The target is a predicted transcriptional regulator from Eubacteriales.

Target sequence: MRVDRIYLIAKMAEKDMTLKRLCSITGVSRATLSAVRNGKKCSEDTGRKIAAALGVDVAEIVEMGE

Starting minibinder: SLKEEARSLLEKAKKLLLEAVVKARRKKDKKALKALDKWATQFANAHDTFIDEVEDSDDEEAYKILITTLIGIYASLSKIMEKVEQ

Predicted starting complex, target first:
Amino acid sequence: MRVDRIYLIAKMAEKDMTLKRLCSITGVSRATLSAVRNGKKCSEDTGRKIAAALGVDVAEIVEMGE
Amino acid sequence: SLKEEARSLLEKAKKLLLEAVVKARRKKDKKALKALDKWATQFANAHDTFIDEVEDSDDEEAYKILITTLIGIYASLSKIMEKVEQ
């Protein structure tokens, strides 16, 4: 899946969520999370973990056209 | 204080970014979404820097640089929001 990076950035900011904190909560590597925030694809499991950490439905962070 | 000013600007830019993204996505405004990409990236970098590095320091110069950056981000987001609302 590909995450809508600008929405992800905005939602992370709303929750005071840095990459460091997101790594801690999700258990996903910093390299992976950084790549996702930069527009790289991720597994659906990674996408669900990010959404759960932000308290949103995964559908809200998925790039349109997926 | 510089810390308070930086936090206030960070919160203002944060709110405006989220509003601009939500509205641009709702309207399917591809030009606005493309313009937002740059400023969202710069905001993310400023946010990580503020929370992880600057907020716990007494580095007055780092706060001043961050404030200048956030003013620029906020001004650009305001212009994009204006266009989205037209």
């Amino acid at each position: 899946m590909r995450v809508d990076r600008i929405y992800l950035i905005a939602k992370m900011a709303e929750k005071d969520m840095t990459l460091k904190r997101l790594c801690s909560i999700t258990g996903v590597s910093r390299a992976t999370l950084s790549a996702v925030r930069n527009g790289k694809k991720c597994s659906e499991d990674t996408g669900r973990k990010i959404a759960a950490a932000l308290g949103v439905d995964v559908a809200e962070i998925v790039e349109m056209g997926e | 204080s510089l810390k308070e000013e930086a936090r206030s600007l960070l919160e203002k830019a944060k709110k405006l970014l989220l509003e601009a993204v939500v509205k641009a996505r709702r309207k399917k405004d591809k030009k606005a979404l493309k313009a937002l990409d740059k400023w969202a990236t710069q905001f993310a970098n400023a946010h990580d820097t503020f929370i992880d590095e600057v907020e716990d320091s007494d580095d007055e110069e780092a706060y001043k640089i961050l404030i200048t950056t956030l003013i620029g981000i906020y001004a650009s987001l305001s212009k994009i929001m204006e266009k989205v609302e037209q």

All structures and effects described here are computed, and none has been measured.

## Candidate 1

What does R25S/L33F do to the starting design, the first incumbent? Binder R25 forms a salt bridge with target D4 and rests against Y7, while binder L33 grazes target I6.

Result: Predicted binding is unchanged, and the incumbent stays. S25 has no lasting contact, but F33 packs against target I6, perhaps offsetting the loss.

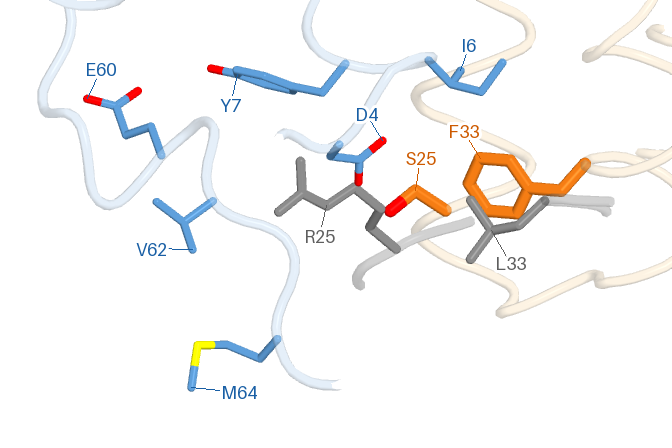
R25S/L33F near target D4, I6 and Y7, with old side chains gray, new ones orange and target residues blue. Throughout, dashed lines are the polar contacts of just the one model drawn; the description keeps to bonds found in a majority of the models.

## Candidate 2

How does K14M/D52Y fare? Binder K14 touches target A13 and E14, hydrogen-bonds to the A13 backbone and pairs with D16. Binder D52 hydrogen-bonds to target T18.

Result: Predicted binding is greatly reduced. No reliable pose emerges, and either lost polar contact could be responsible.

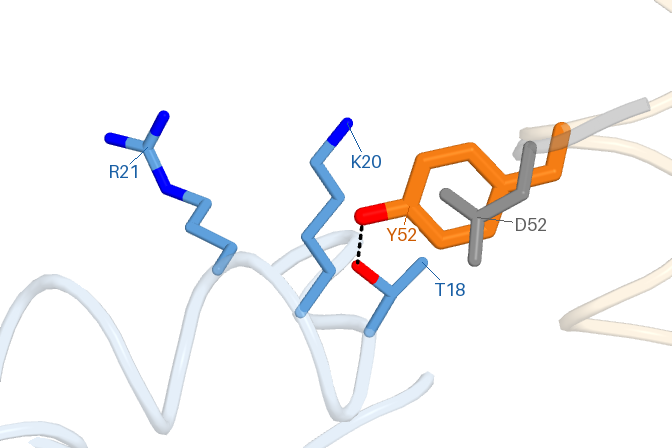
D52Y beside target T18, K20 and R21.

## Candidate 3

What about L17Y/I51H? Binder L17 only brushes target I9, and binder I51 lies against target T18.

Result: The pair is predicted to improve binding and joins the incumbent. Y17 covers target I9 and A10 and hydrogen-bonds to the I6 backbone, while H51 still meets T18. Tyrosine's longer reach is a plausible cause, though neither replacement is tried alone.

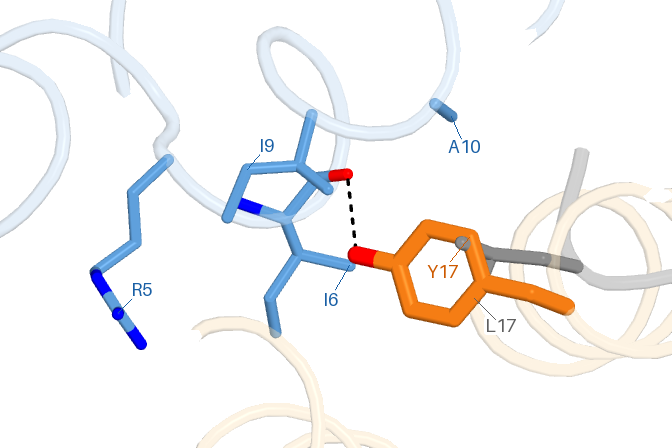
L17Y with target R5, I6, I9 and A10.

## Candidate 4

What follows from L18E/F43H? Binder L18 sits against target A10 and E14, and binder F43 against target I9 and A13.

Result: This candidate is predicted to be very harmful and yields no dependable pose. Polar groups probably suit this largely nonpolar patch poorly, and E18 may repel target E14.

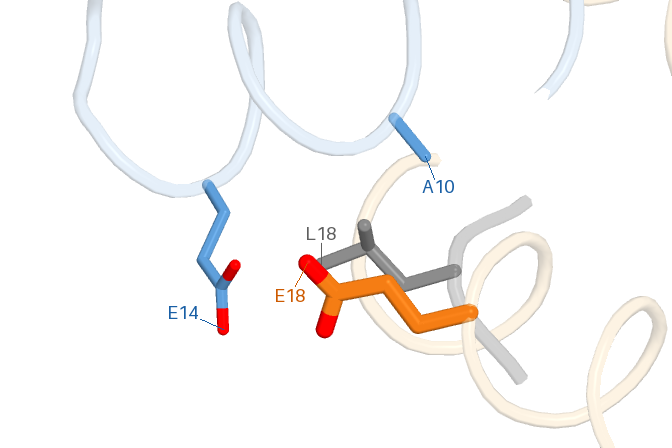
L18E overlaid on the incumbent's pose, near target A10 and E14.

## Candidate 5

How does L36A/D37E compare? Both original residues touch target I6, and binder D37 also holds target R5 through a salt bridge and a backbone hydrogen bond.

Result: Predicted binding is reduced. E37 keeps both polar links, whereas the small A36 loses I6, making lost packing the likelier cause.

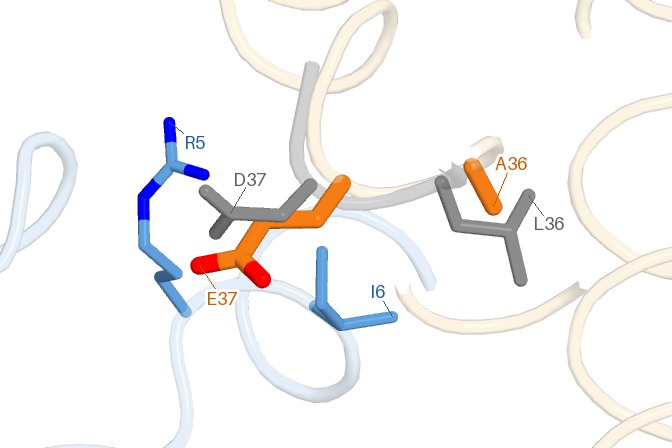
L36A/D37E beside target R5 and I6.

## Candidate 6

What happens with A44D/H47D? Binder A44 contacts target I9 and R37, and binder H47 contacts target A13 and D16.

Result: The pair is predicted to impair binding severely, and no pose is convincing. D44 may bury a charge against target I9, and D47 may repel target D16.

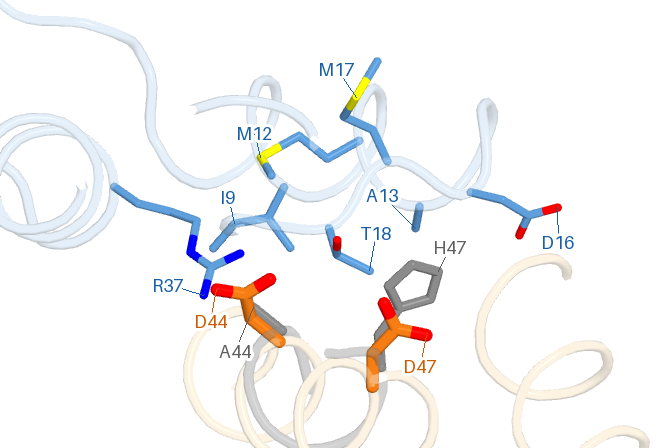
A44D/H47D overlaid on the incumbent's pose, near target I9, A13, D16 and R37.

## Candidate 7

What does H51K/L66I do? Binder H51 rests on target T18, while binder L66, in the third helix, has no regular target contact.

Result: Predicted binding is improved, and both replacements are carried forward. K51 keeps T18 and adds a salt bridge to target D16, while I66 stays off the interface. The charge pair may explain the gain, but its effect is not isolated.

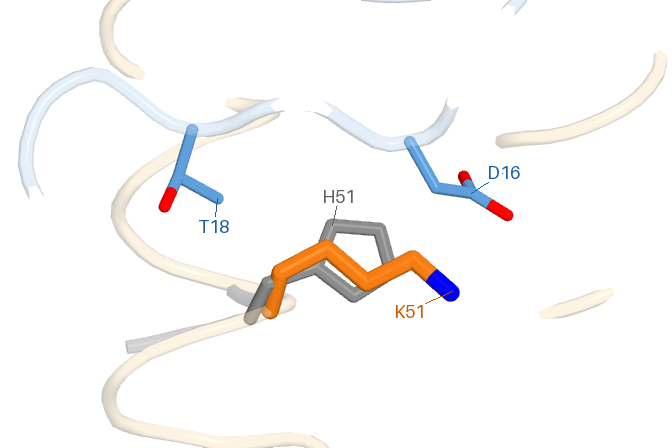
H51K beside target D16 and T18.

## Candidate 8

How about E11N/K14Y? Binder E11 lies near the like-charged target D16, and binder K14 bonds to both D16 and the target A13 backbone.

Result: Predicted binding is sharply reduced. N11 has no stable contact, and Y14 merely leans on target A13 and E14. Losing lysine's polar bonds probably outweighs any relief from repulsion.

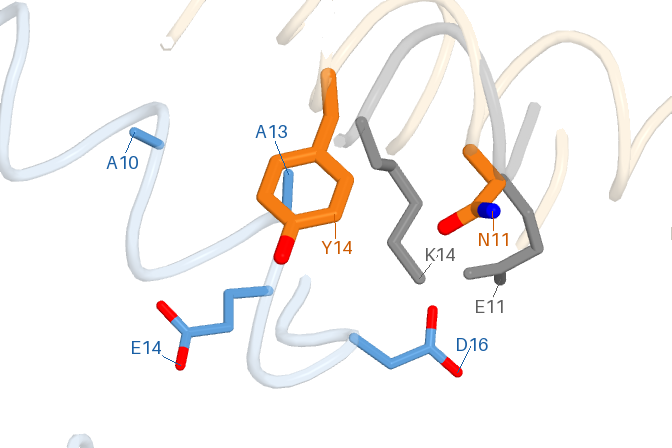
E11N/K14Y near target A13, E14 and D16.

## Candidate 9

What does D37Y do alone? Binder D37 pairs with target R5 and touches I6.

Result: It is predicted to be harmful. Y37 contacts both residues and keeps the backbone hydrogen bond, but cannot form the salt bridge, suggesting that negative charge matters here.

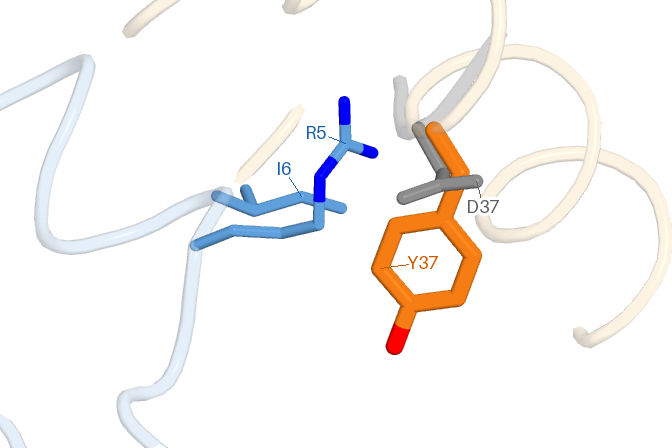
D37Y beside target R5 and I6.

## Candidate 10

How does R25F/D48W fare? Binder R25 meets target D4 and Y7. Binder D48 pairs with target R37, touches T18 and hydrogen-bonds to the L19 backbone.

Result: These replacements are predicted to impair binding greatly. F25 touches only target D4, while W48 spreads over M12, T18, L19 and R37 and bonds to the M17 backbone. That added packing apparently cannot make up for the lost salt bridges.

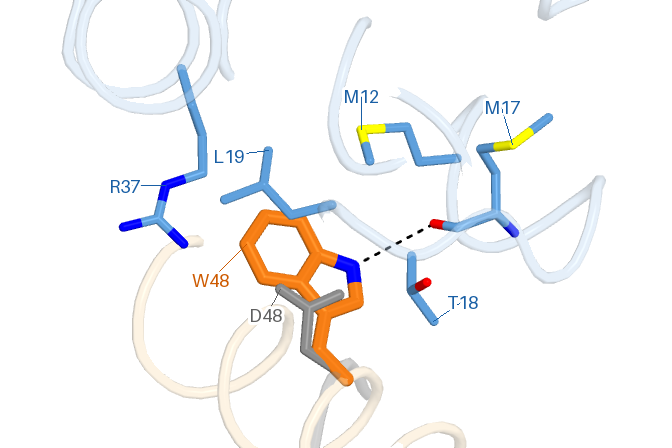
D48W among target M12, M17, T18, L19 and R37.

## Candidate 11

What about L18R/H47K? Binder L18 lies against target A10 and E14, and binder H47 against target D16.

Result: Predicted binding is reduced. R18 pairs with target E14 but gives up A10. K47 reaches target A13 and the M17 backbone, yet approaches the positive R37. Lost packing or repulsion could be the cause.

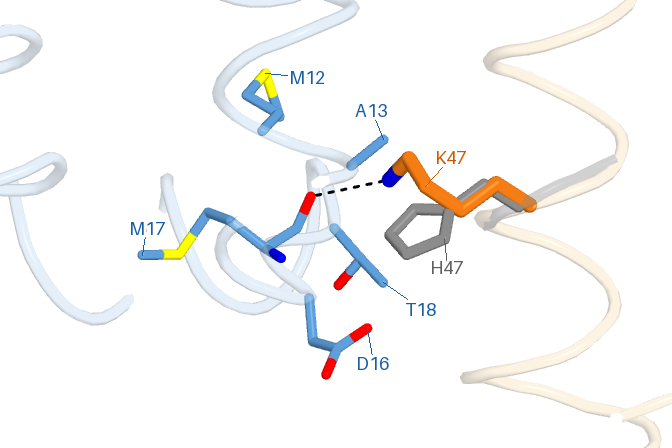
H47K near target A13, D16 and M17.

## Candidate 12

What is the effect of S78Q? Binder S78, in the third helix, makes no sustained target contact.

Result: The replacement is predicted to impair binding. Q78 is also off the interface, and although binder R25 loses target Y7, the contacts offer no clear explanation.

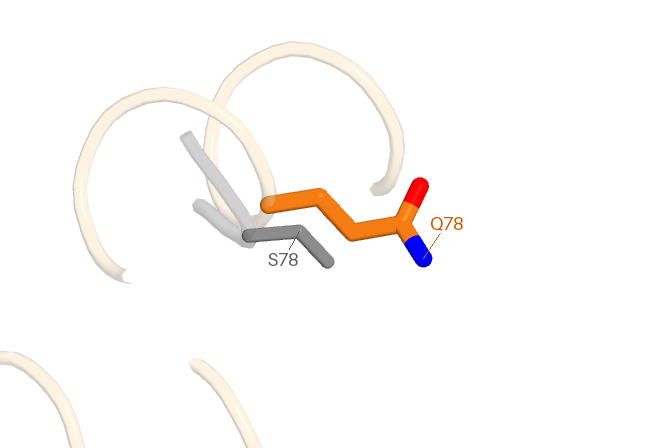
S78Q, with no target residue close enough to draw.

## Candidate 13

What does K14H do alone? Binder K14 links the target A13 backbone and D16.

Result: Predicted binding is greatly reduced, with no trustworthy pose. Histidine is shorter and mostly neutral, so this site likely needs lysine's reach and charge, consistent with the methionine and tyrosine candidates.

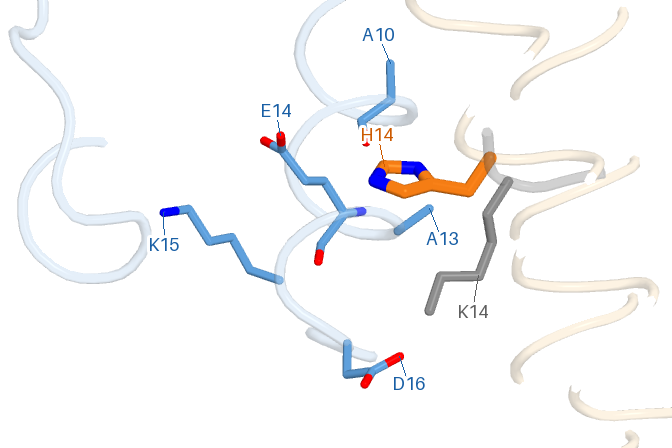
K14H overlaid on the incumbent's pose, near target A13, E14 and D16.

## Candidate 14

How does L33R compare? Binder L33 makes only glancing contact with target I6.

Result: Predicted binding is greatly improved, making this the incumbent. R33 packs against target I6 and forms a salt bridge with D4, while binder R25 gains a hydrogen bond to the target E60 backbone. Arginine's long stem and charged tip seem to suit these neighboring nonpolar and acidic residues.

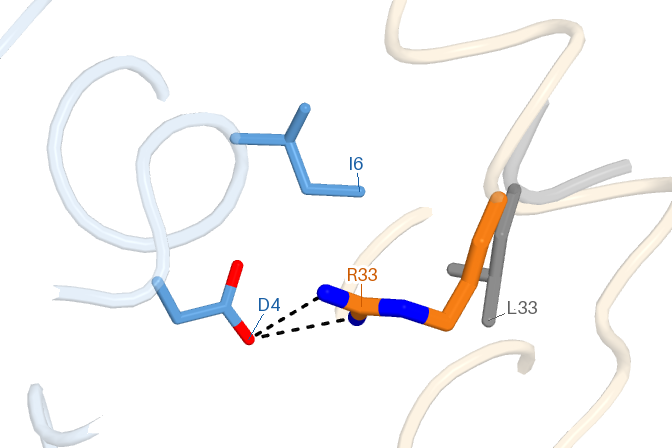
L33R beside target D4 and I6.

## Candidate 15

What happens with V21F? Binder V21 nestles against target I6, Y7 and A10.

Result: It is predicted to be very harmful. F21 touches the same residues, but binder R25 loses the target E60 backbone and binder H47 loses target A13. The ring may be too bulky, shifting the interface.

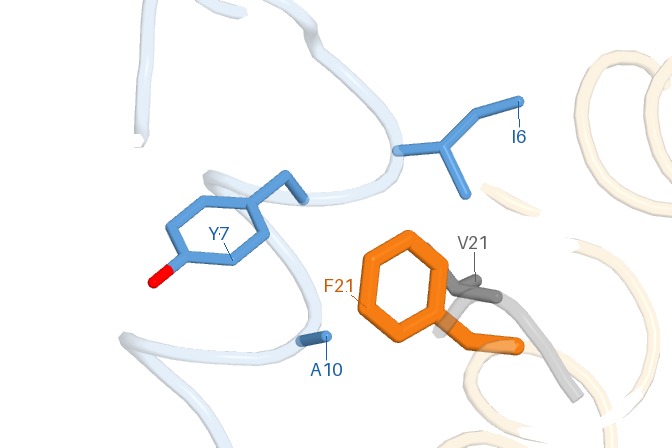
V21F against target I6, Y7 and A10.

## Candidate 16

What about V21T/K51I? Binder V21 contacts target I6, Y7 and A10, and binder K51 touches target T18 and pairs with D16.

Result: The pair is predicted to be harmless, and the incumbent stays. T21, similar in size to valine, keeps the same contacts. I51 touches both target residues without a salt bridge, while binder R7 now pairs with D16, possibly compensating.

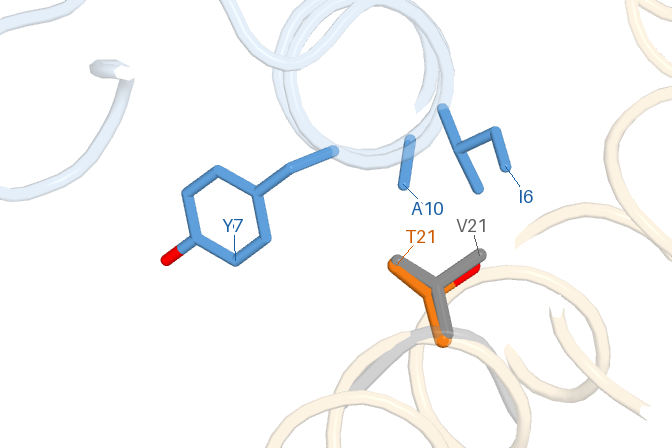
V21T against target I6, Y7 and A10.

## Candidate 17

How does D52E/Y63A fare? Binder D52 touches target T18 and K20 and hydrogen-bonds to T18. Binder Y63 has no persistent target contact.

Result: Predicted binding is reduced. The longer E52 keeps the packing but loses the hydrogen bond. A63 remains off the interface, though removing the ring could loosen the binder's fold.

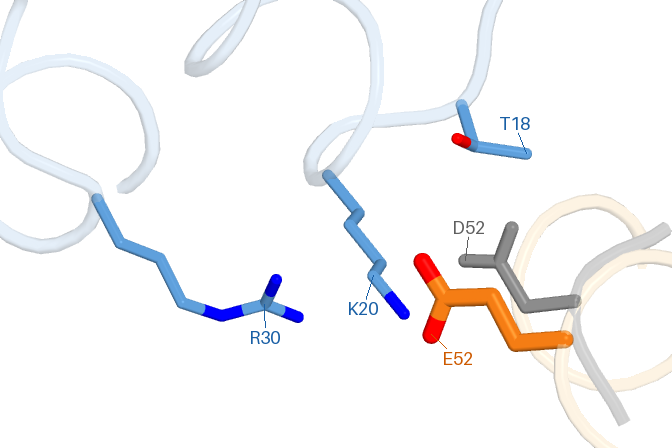
D52E near target T18, K20 and R30.

## Candidate 18

What follows from R25L/D37N? Binder R25 pairs with target D4, touches Y7 and M64, and hydrogen-bonds to the E60 and V62 backbones. Binder D37 pairs with target R5.

Result: The candidate is predicted to impair binding severely. L25 retains only target Y7, and N37 hydrogen-bonds to target R5 without a charge. Losing both salt bridges and arginine's backbone links probably accounts for the drop.

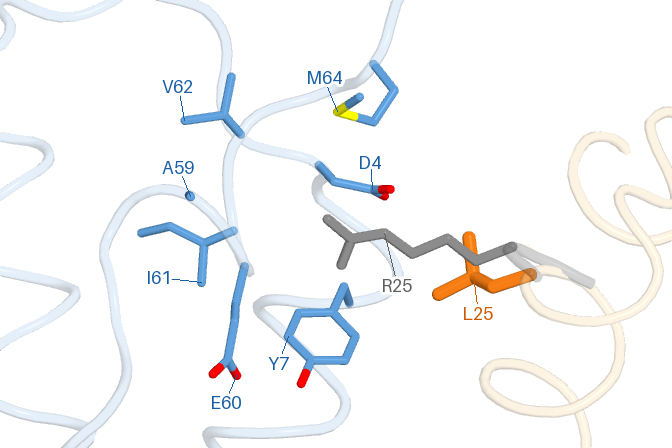
R25L near target D4, Y7, E60, V62 and M64.

## What does this target want?

The best design is candidate 14, which carries L17Y/L33R/I51K/L66I. Its modelled interface is confident, and its predicted binding is greatly improved over the start.

Final sequence: SLKEEARSLLEKAKKLYLEAVVKARRKKDKKARKALDKWATQFANAHDTFKDEVEDSDDEEAYKIIITTLIGIYASLSKIMEKVEQ

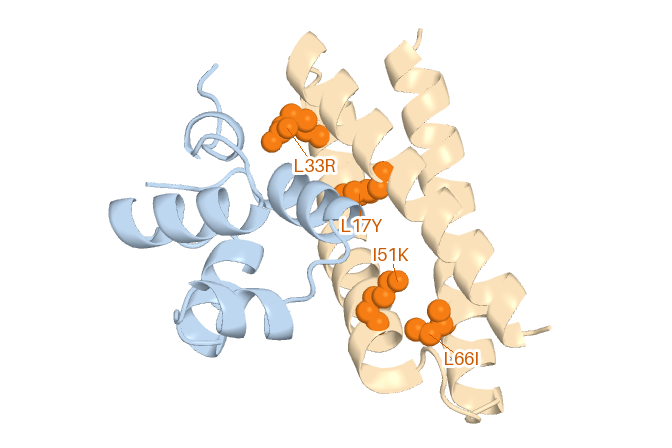
The final complex, with the target pale blue, the binder pale orange and side chains that differ from the start as orange spheres.

The predictions favor close packing on target I6, I9, A10 and A13, supplied by binder Y17, L18, L36, F43 and A44, with a compact valine or threonine at position 21.

Around that patch, they favor complementary charges. Single replacements give the clearest support to binder K14 facing target D16, binder R33 facing target D4, and binder D37 facing target R5. Paired replacements also suggest keeping binder R25 by target D4, binder D48 by target R37, and binder H47 and D52 by target T18. Binder position 51 appears more tolerant.

The predictions argue against a bulky ring at binder position 21, charges in the nonpolar patch, and trading salt bridges for aromatic packing at positions 14, 37 or 48.